Target, DUF305 domain-containing protein from Caenibius: MNCTPVRPAFISLTLLAGLTACTSTSDRYPSLAIRDAERAYASGAFDSHPTPPPAPVELSAALVQKLSQLQGQAQQAHHAFLAAAPRTRTLVNSARGSAIASDSWVAAQIGISGLEAHRNRAMVAMADLDALLLQTEIEGGAREAVQQAHTAVDSMIHEEDSVLSSLKGQLQQ

Starting nanobody (VHH), numbered sequentially along the chain: QVQLVESGGGLVQAGGSLRLSCAASGSLSSSSIMGWYRQAPGKQRELVAAIASNGFTAYADSVKGRFTLSRDNAKNTVYLQMNSLKPEDTAVYYCNVLDEGSYWGQGTQVTVSS

Modelled complex:
Amino acid sequence: MNCTPVRPAFISLTLLAGLTACTSTSDRYPSLAIRDAERAYASGAFDSHPTPPPAPVELSAALVQKLSQLQGQAQQAHHAFLAAAPRTRTLVNSARGSAIASDSWVAAQIGISGLEAHRNRAMVAMADLDALLLQTEIEGGAREAVQQAHTAVDSMIHEEDSVLSSLKGQLQQ
Amino acid sequence: QVQLVESGGGLVQAGGSLRLSCAASGSLSSSSIMGWYRQAPGKQRELVAAIASNGFTAYADSVKGRFTLSRDNAKNTVYLQMNSLKPEDTAVYYCNVLDEGSYWGQGTQVTVSS
């Protein structure tokens, strides 16, 4: 299931004209937190009790600990992916043109599946970072740190997808 | 790659103070977070305190009011002033930097005797 690796848009309410890849599962809901904040600020008629603005920004200890965990998880997965890629590339080269289910074709597929397993661990971290970006209580330096982490992991996954696409293409020739 | 140099650990009696420092090599982004974690034997590593480049801080409940974290952005250095130390503060203290990745120091031992 590779429909989640989208480049994160900025914190924007950017209009998604022409985009096809921005839907997600339970983590794919539009930012409900942003929508709630917009309703609080915009609606005098529907909300006679003005919602206090979110508290001034401070770092959440839980958020900092979660970011460290998620970036570390993605880092470890990415390093494992890069470490295994040369051997998988050798297996794919040796299997080019082989019959489906031949020994060499199976070895190459096992190598590719191993790379996909590493990528999937990074994608788990990405899903959690997506969820953090939807929270309206994240402000200031903490919001920037979440966005930076998301961008960094997205870049790792993009590199991994490029490698996987190339290897799968070579094996089908 | 970020490398971290920690200093300031040691042995101290309960009620005493220590000051830890951690200097990061290289350039850190404006969204980096520096801080300290600790791990006592047989326990999970836990956040002690963290500080963003804009000065915003987080503290574990167990250290609030006793520990103060500060950051010098020009030197990429973070300082943890630990006052009113208790035996339960005994742990290995690890510097952590979150900046395009999560990077850790080797740890420095803090031992608080009764």

All structures and binding changes described here came from a model's predictions of each variant's interface, not from measurements.

## Design 1: D99S

The substitution D99S, in CDR3 of the starting nanobody, was predicted to impair binding severely. Asp99 had formed a hydrogen bond with target Gln148, whereas the serine variant could not be placed reliably on the target. The shorter, uncharged side chain may have been unable to sustain that interaction. The starting nanobody remained the parent, meaning the best design so far, from which the next was made.

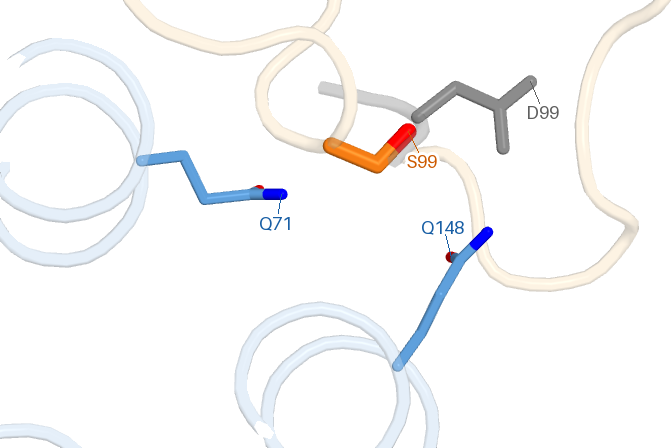
D99S is overlaid on the parent's pose, with the old side chain in gray, the new one in orange, and target Gln71 and Gln148 in blue. These views use one predicted model apiece and draw its polar contacts as dashes; some don't hold up in repeat predictions, and the text doesn't count them.

## Design 2: G101K

G101K, in CDR3, was predicted to be tolerated. Gly101 had only grazed target Gln71 and Gln75; lysine packed against Gln75, and binder Glu100 gained a backbone hydrogen bond to Gln71. Losses elsewhere may have offset these gains, as binder Ile33 and Tyr37 stopped packing against target Leu59 and Gln65, respectively, and binder Ser102 lost its hydrogen bond to target Ser68. The substitution was not retained.

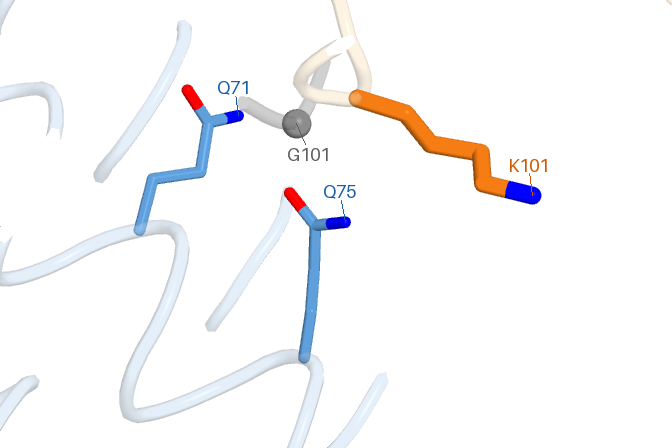
G101K is shown with target Gln71 and Gln75.

## Design 3: E100F and G101S

With E100F and G101S introduced together in CDR3, predicted affinity fell sharply. In the parent, Glu100 had rested against target Gln148, and Gly101 had made only marginal contact. The variant had no dependable binding geometry, so the contacts did not explain the loss, and neither substitution could be blamed individually. Both were discarded.

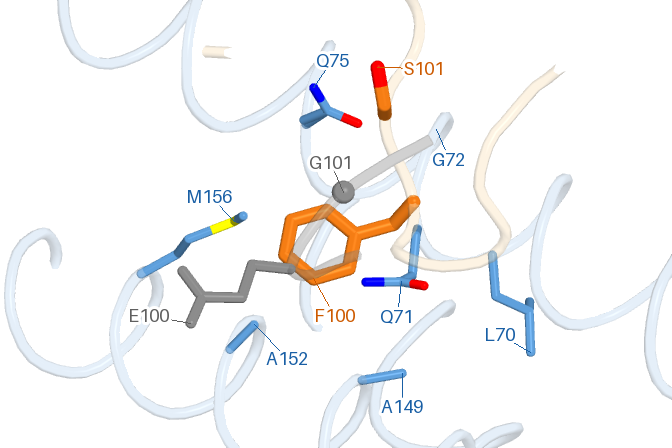
E100F and G101S are overlaid on the parent's pose, with target residues including Gln71, Gln75, Ala152 and Met156.

## Design 4: T57E

The CDR2 substitution T57E made the nanobody much less likely to bind, by the model. Thr57 had been joined to Leu59, in a target loop, by a hydrogen bond between the two backbones. Glutamate has the same backbone groups, yet the variant's position on the target was uncertain. This suggested an indirect role for the threonine side chain, which was kept.

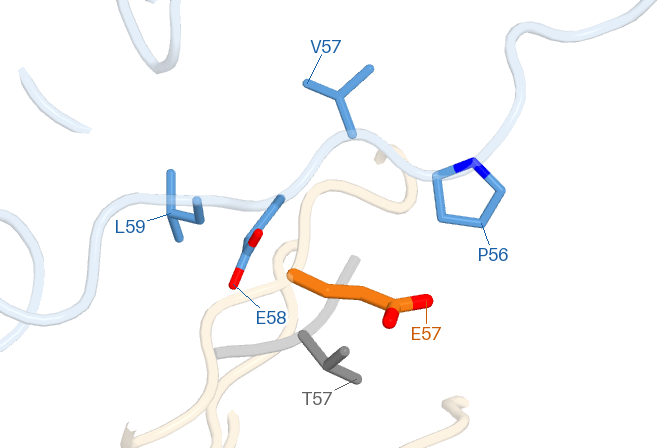
T57E is shown with target Pro56, Val57, Glu58 and Leu59.

## Design 5: T57N

T57N, at the same CDR2 position, was predicted to be highly damaging. Again, no reliable complex emerged in which to assess the backbone bond to target Leu59. Because asparagine is neutral, charge could not account for both results. Glutamate and asparagine both lack threonine's β-branch, which favors an extended backbone and may have helped align this bond. The parent was unchanged.

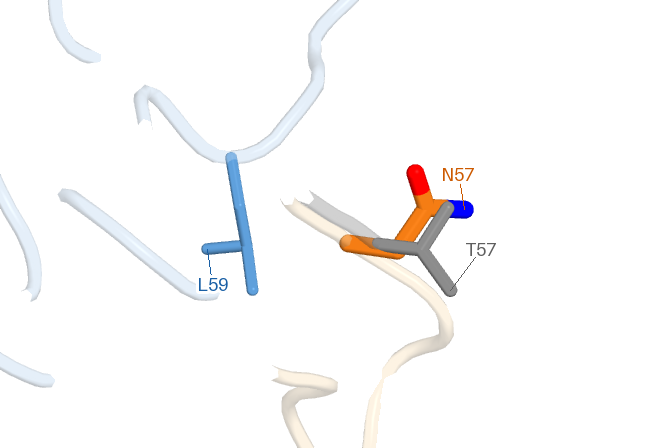
T57N is overlaid on the parent's pose beside target Leu59.

## Design 6: S31L

Predicted affinity fell when S31L was introduced in CDR1. Ser31 had lain against Glu144 and Gln148 on a target helix, and the model found no convincing placement for the leucine variant. Leucine may have fitted poorly against these polar residues, although no specific clash could be established. Serine was retained.

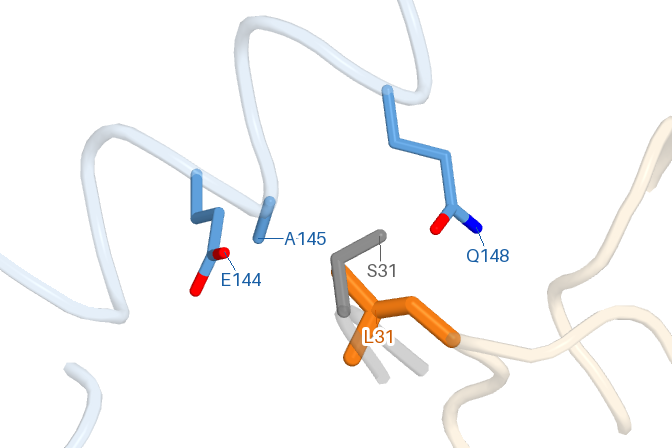
S31L is shown with target Glu144, Ala145 and Gln148.

## Design 7: F56M

F56M, in CDR2, was predicted to improve binding. Phe56 had packed against target Val57, whereas methionine reached both Val57 and Leu59. A flexible side chain may have followed this hydrophobic stretch of loop more closely than a rigid ring could. The gain came despite the loss of packing between binder Tyr37 and target Gln65, and this design became the parent.

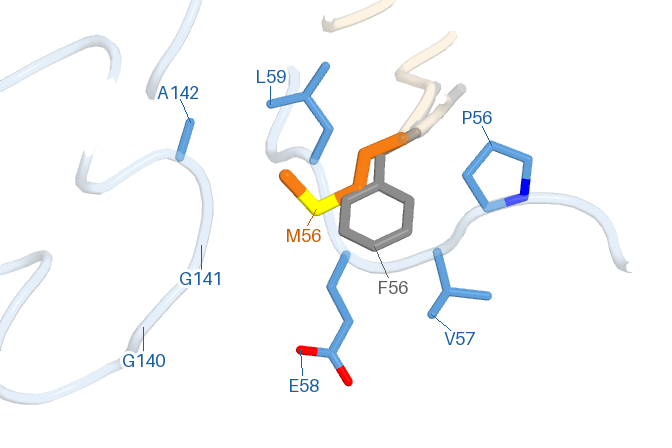
F56M is shown with target residues including Val57, Glu58, Leu59, Gly140 and Gly141.

## Design 8: A58Y

Adding A58Y to CDR2 of the new parent was predicted to be advantageous. Tyrosine contacted the same target residues as alanine, Leu59 and Ala61, but its ring probably covered more of their nonpolar surface. Nearby, binder Tyr37 regained contact with target Gln65, binder Leu47 exchanged a backbone hydrogen bond to Gln65 for packing against it, and binder Met56 gained contact with target Glu58. A58Y was carried forward with F56M.

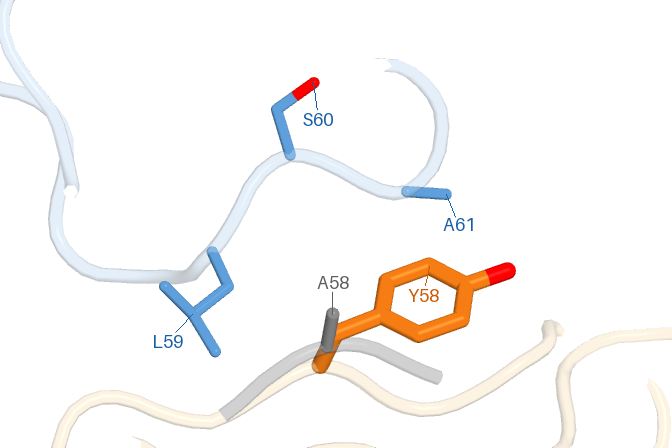
A58Y is shown with target Leu59, Ser60 and Ala61.

## Design 9: G101Y and Y103S

The CDR3 pair G101Y and Y103S was predicted to impair binding greatly. Both original residues had only brushed target Gln75, with Gly101 also close to Gln71, yet the variant could not be positioned with confidence. Such slight contacts did not explain the result. Adding one aromatic ring and removing another may have reshaped CDR3, but the two effects were not separated, and neither substitution was kept.

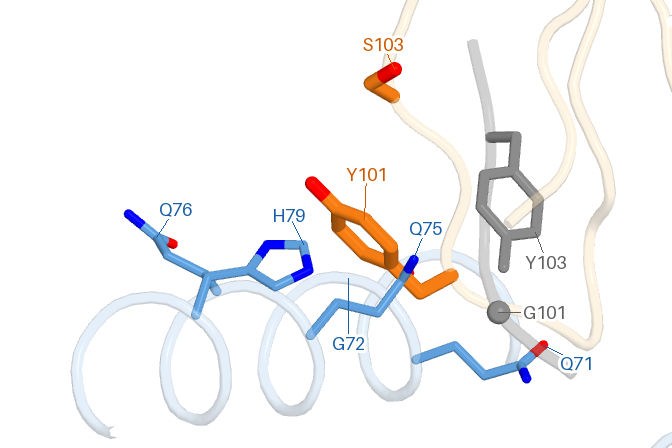
G101Y and Y103S are overlaid on the parent's pose, with target Gln71, Gly72, Gln75, Gln76 and His79.

## Design 10: Y58V

With Y58V in CDR2, predicted affinity fell far below that of the parent. Valine still touched target Leu59 and Ala61 and also reached Ser60. However, the backbone hydrogen bond between binder Thr57 and target Leu59 disappeared, as did the packing of binder Ile33 and Glu100 against target Ala145 and Gln148, respectively. Replacing the flat ring with a short, branched side chain may have shifted how the nanobody sat. Tyr58 was retained.

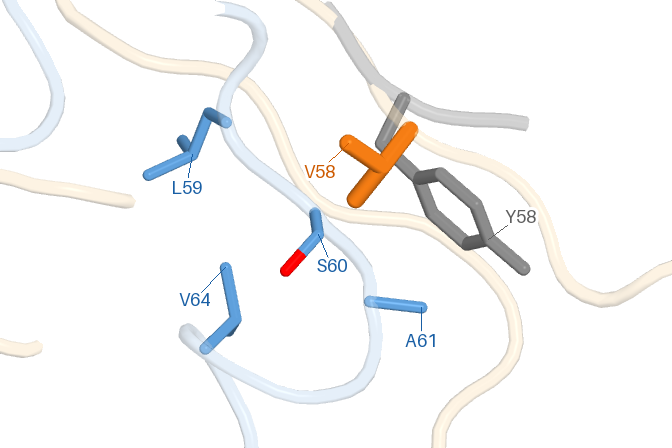
Y58V is shown with target Leu59, Ser60, Ala61 and Val64.

## Design 11: S102I

The CDR3 substitution S102I was predicted to be severely damaging. Isoleucine preserved the packing against target Ser68 and Gln71 and the backbone hydrogen bond to Gln75, but had no hydroxyl to bond with Ser68. Binder Tyr37 and Met56 also lost contact with target Gln65 and Glu58, respectively. New backbone hydrogen bonds from binder Asp99 to target Gln71 and Gln148 did not compensate. The site appeared to suit a small polar residue, and Ser102 was kept.

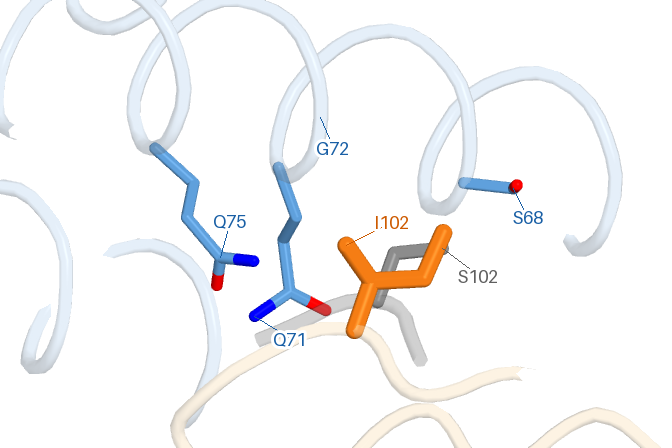
S102I is shown with target Ser68, Gln71, Gly72 and Gln75.

## Design 12: G101N

G101N, in CDR3, left predicted affinity essentially unchanged. Like lysine, asparagine packed against target Gln75, which glycine had scarcely reached. Binder Leu98 gained contact with target Val64, and binder Asp99 added backbone hydrogen bonds to target Gln71 and Gln148. In exchange, binder Ser31, Ile33 and Ser102 lost packing against target Gln148, Val64 and Ser68, respectively. The contacts seemed to have been redistributed without net benefit, and the parent stayed the same.

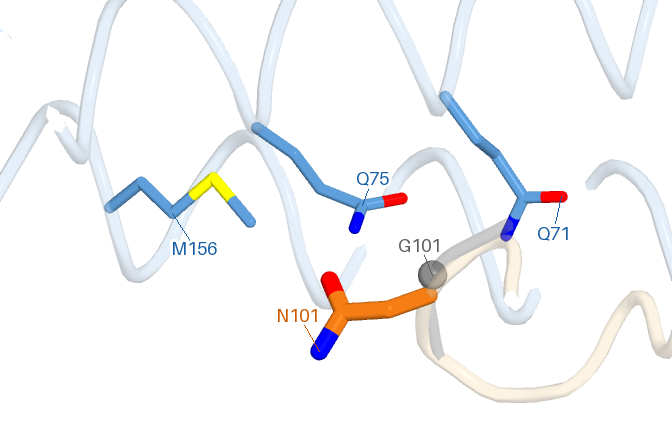
G101N is shown with target Gln71, Gln75 and Met156.

## Design 13: L98H

By the model, a nanobody carrying L98H in CDR3 was far less likely to bind. Leu98 had nestled against Leu67 and Ser68 on a target helix, and no trustworthy complex was obtained with histidine. The polar, planar imidazole was probably a poor replacement for an aliphatic side chain beside target Leu67. The substitution was discarded.

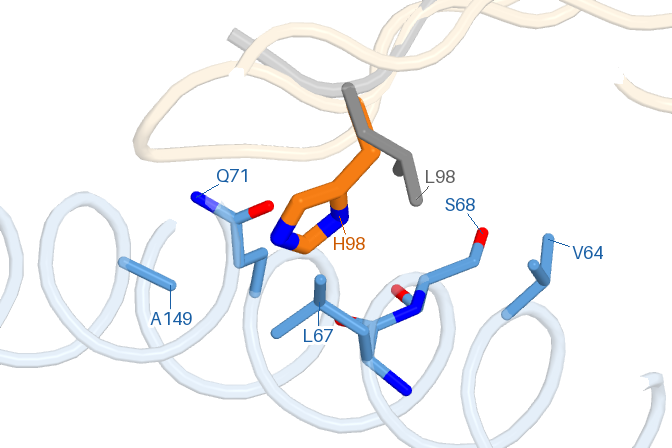
L98H is overlaid on the parent's pose, with target Val64, Leu67, Ser68, Gln71 and Ala149.

## Design 14: N96K

N96K, at the base of CDR3, caused a steep fall in predicted affinity. Asn96 had made only glancing contact with target Ser68. The variant bound in a different modelled pose, in which Lys96 formed a salt bridge with target Asp103, outside the original site. The long, charged side chain may not have fitted the original interface, so the new salt bridge was no sign of improvement. Asn96 was retained.

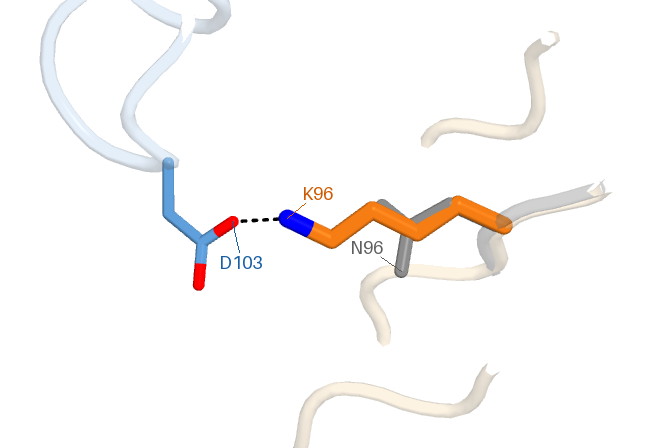
N96K is shown with target Asp103, with the parent overlaid on the variant's pose.

## Design 15: M56S and E100D

When M56S in CDR2 was combined with E100D in CDR3, predicted affinity rose. Met56 had contacted target Glu58 and Leu59, whereas serine kept only Leu59. Glu100 had packed against target Gln148, whereas aspartate merely skirted Gln71, Gln148, Ala152 and Met156 of the target.

Although both side chains made less direct contact, binder Leu98 gained packing against target Val64, and binder Asp99 gained a backbone hydrogen bond to target Gln71. The shorter residues may have let CDR3 settle more favorably, but the same two contacts had appeared with G101N without benefit, so they were at most a partial explanation. Neither substitution could be credited alone, and both were carried forward.

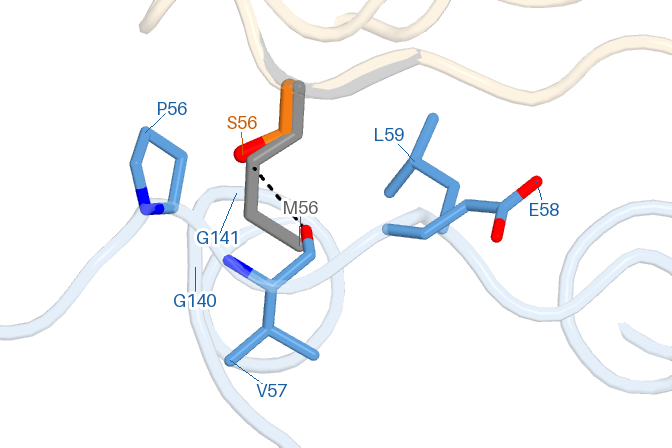
M56S is shown with target residues including Val57, Glu58 and Leu59.

## Design 16: S31I

The CDR1 substitution S31I was predicted to be tolerated. Ser31 had packed against target Glu144 and Gln148, while isoleucine hardly reached Gln148. Binder Ser32 took up packing against Gln148, and binder Asn96 formed a hydrogen bond with target Ser68. These gains perhaps balanced the loss of binder Thr57's backbone bond to target Leu59 and binder Leu98's contact with target Val64. Bulk alone therefore seemed not to explain the result for S31L, although that design had a different parent. S31I was not adopted.

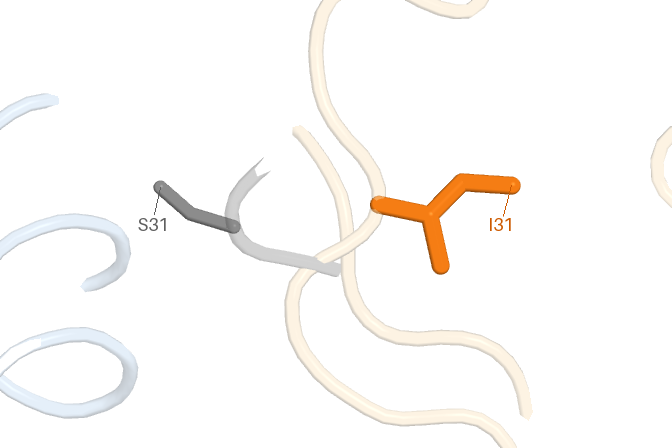
S31I is shown with the parent overlaid on the variant's pose, with no target residue near enough to be drawn.

## Design 17: T57I

With T57I in CDR2, the nanobody was about as likely to bind as the parent, by the model. Isoleucine maintained the backbone hydrogen bond to target Leu59, and only the contact between binder Leu98 and target Val64 was lost. Isoleucine shares threonine's β-branch but lacks its hydroxyl. Together with T57E and T57N, this suggested that branched shape mattered more here than polarity. The parent kept Thr57.

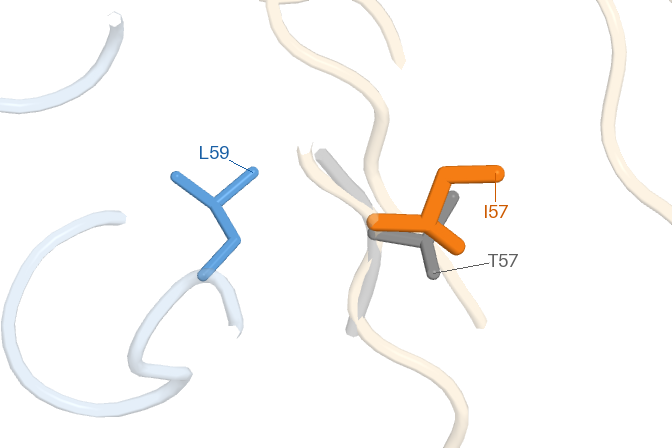
T57I is shown with target Leu59.

## Design 18: Y58K

Y58K, in CDR2, was predicted to impair binding strongly. Tyr58 had covered target Leu59 and Ala61, and the lysine variant had no well-defined position on the target. A flexible, charged side chain was presumably ill suited to this nonpolar patch. As with alanine and valine, the comparison favored tyrosine, which was retained.

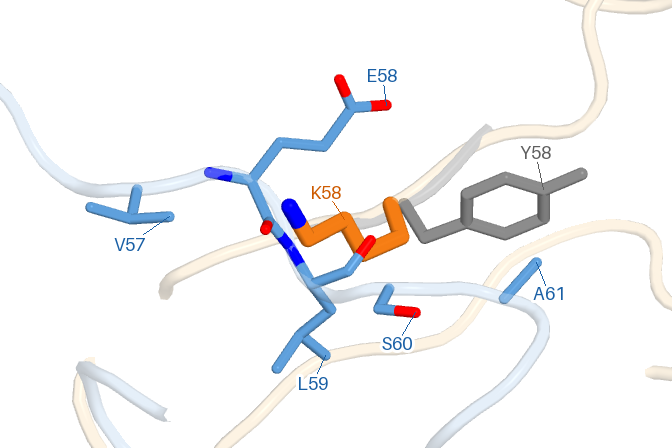
Y58K is overlaid on the parent's pose, with target Val57, Glu58, Leu59, Ser60 and Ala61.

## Final design and predicted preferences

Design 15 was the best overall. It differed from the starting nanobody by F56S (reached through F56M), A58Y and E100D. Its predicted binding was far better than at the start, and its interface was modelled with confidence.

Final sequence: QVQLVESGGGLVQAGGSLRLSCAASGSLSSSSIMGWYRQAPGKQRELVAAIASNGSTYYADSVKGRFTLSRDNAKNTVYLQMNSLKPEDTAVYYCNVLDDGSYWGQGTQVTVSS

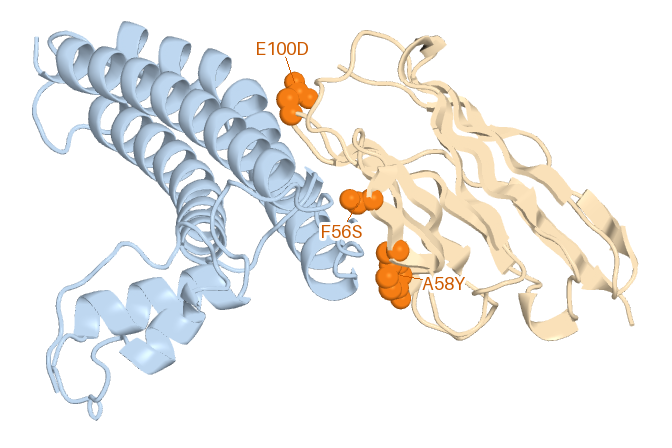
The whole final complex is shown with the target in pale blue, the binder in pale orange, and the side chains changed by F56S, A58Y and E100D as orange spheres.

Around target Leu59, Ala61, Val64 and Gln65, the predictions favored a largely hydrophobic binder surface formed by Ile33, Tyr37, Leu47, Ala50, Ala52 and Tyr58, with a salt bridge from binder Lys64 to target Glu58 alongside. In CDR2, they preferred tyrosine at position 58 over alanine, valine or lysine. At position 57, whose backbone bonded to target Leu59, they favored a β-branched residue over glutamate or asparagine. Position 56 did not need a ring: methionine was preferred to phenylalanine, and serine did better still when paired with E100D.

Along the target helices, the predictions favored three CDR3 residues: aliphatic Leu98 against target Val64, Leu67 and Ser68; Asp99 bonded to target Gln148; and small, polar Ser102 bonded to target Ser68. They strongly disfavored L98H, D99S and S102I, as well as lysine at binder position 96 and both double substitutions that introduced an aromatic residue at position 100 or 101. Binder position 101 accepted lysine or asparagine, and position 31 accepted isoleucine though not leucine, but none of these offered a predicted advantage over the small residues already there.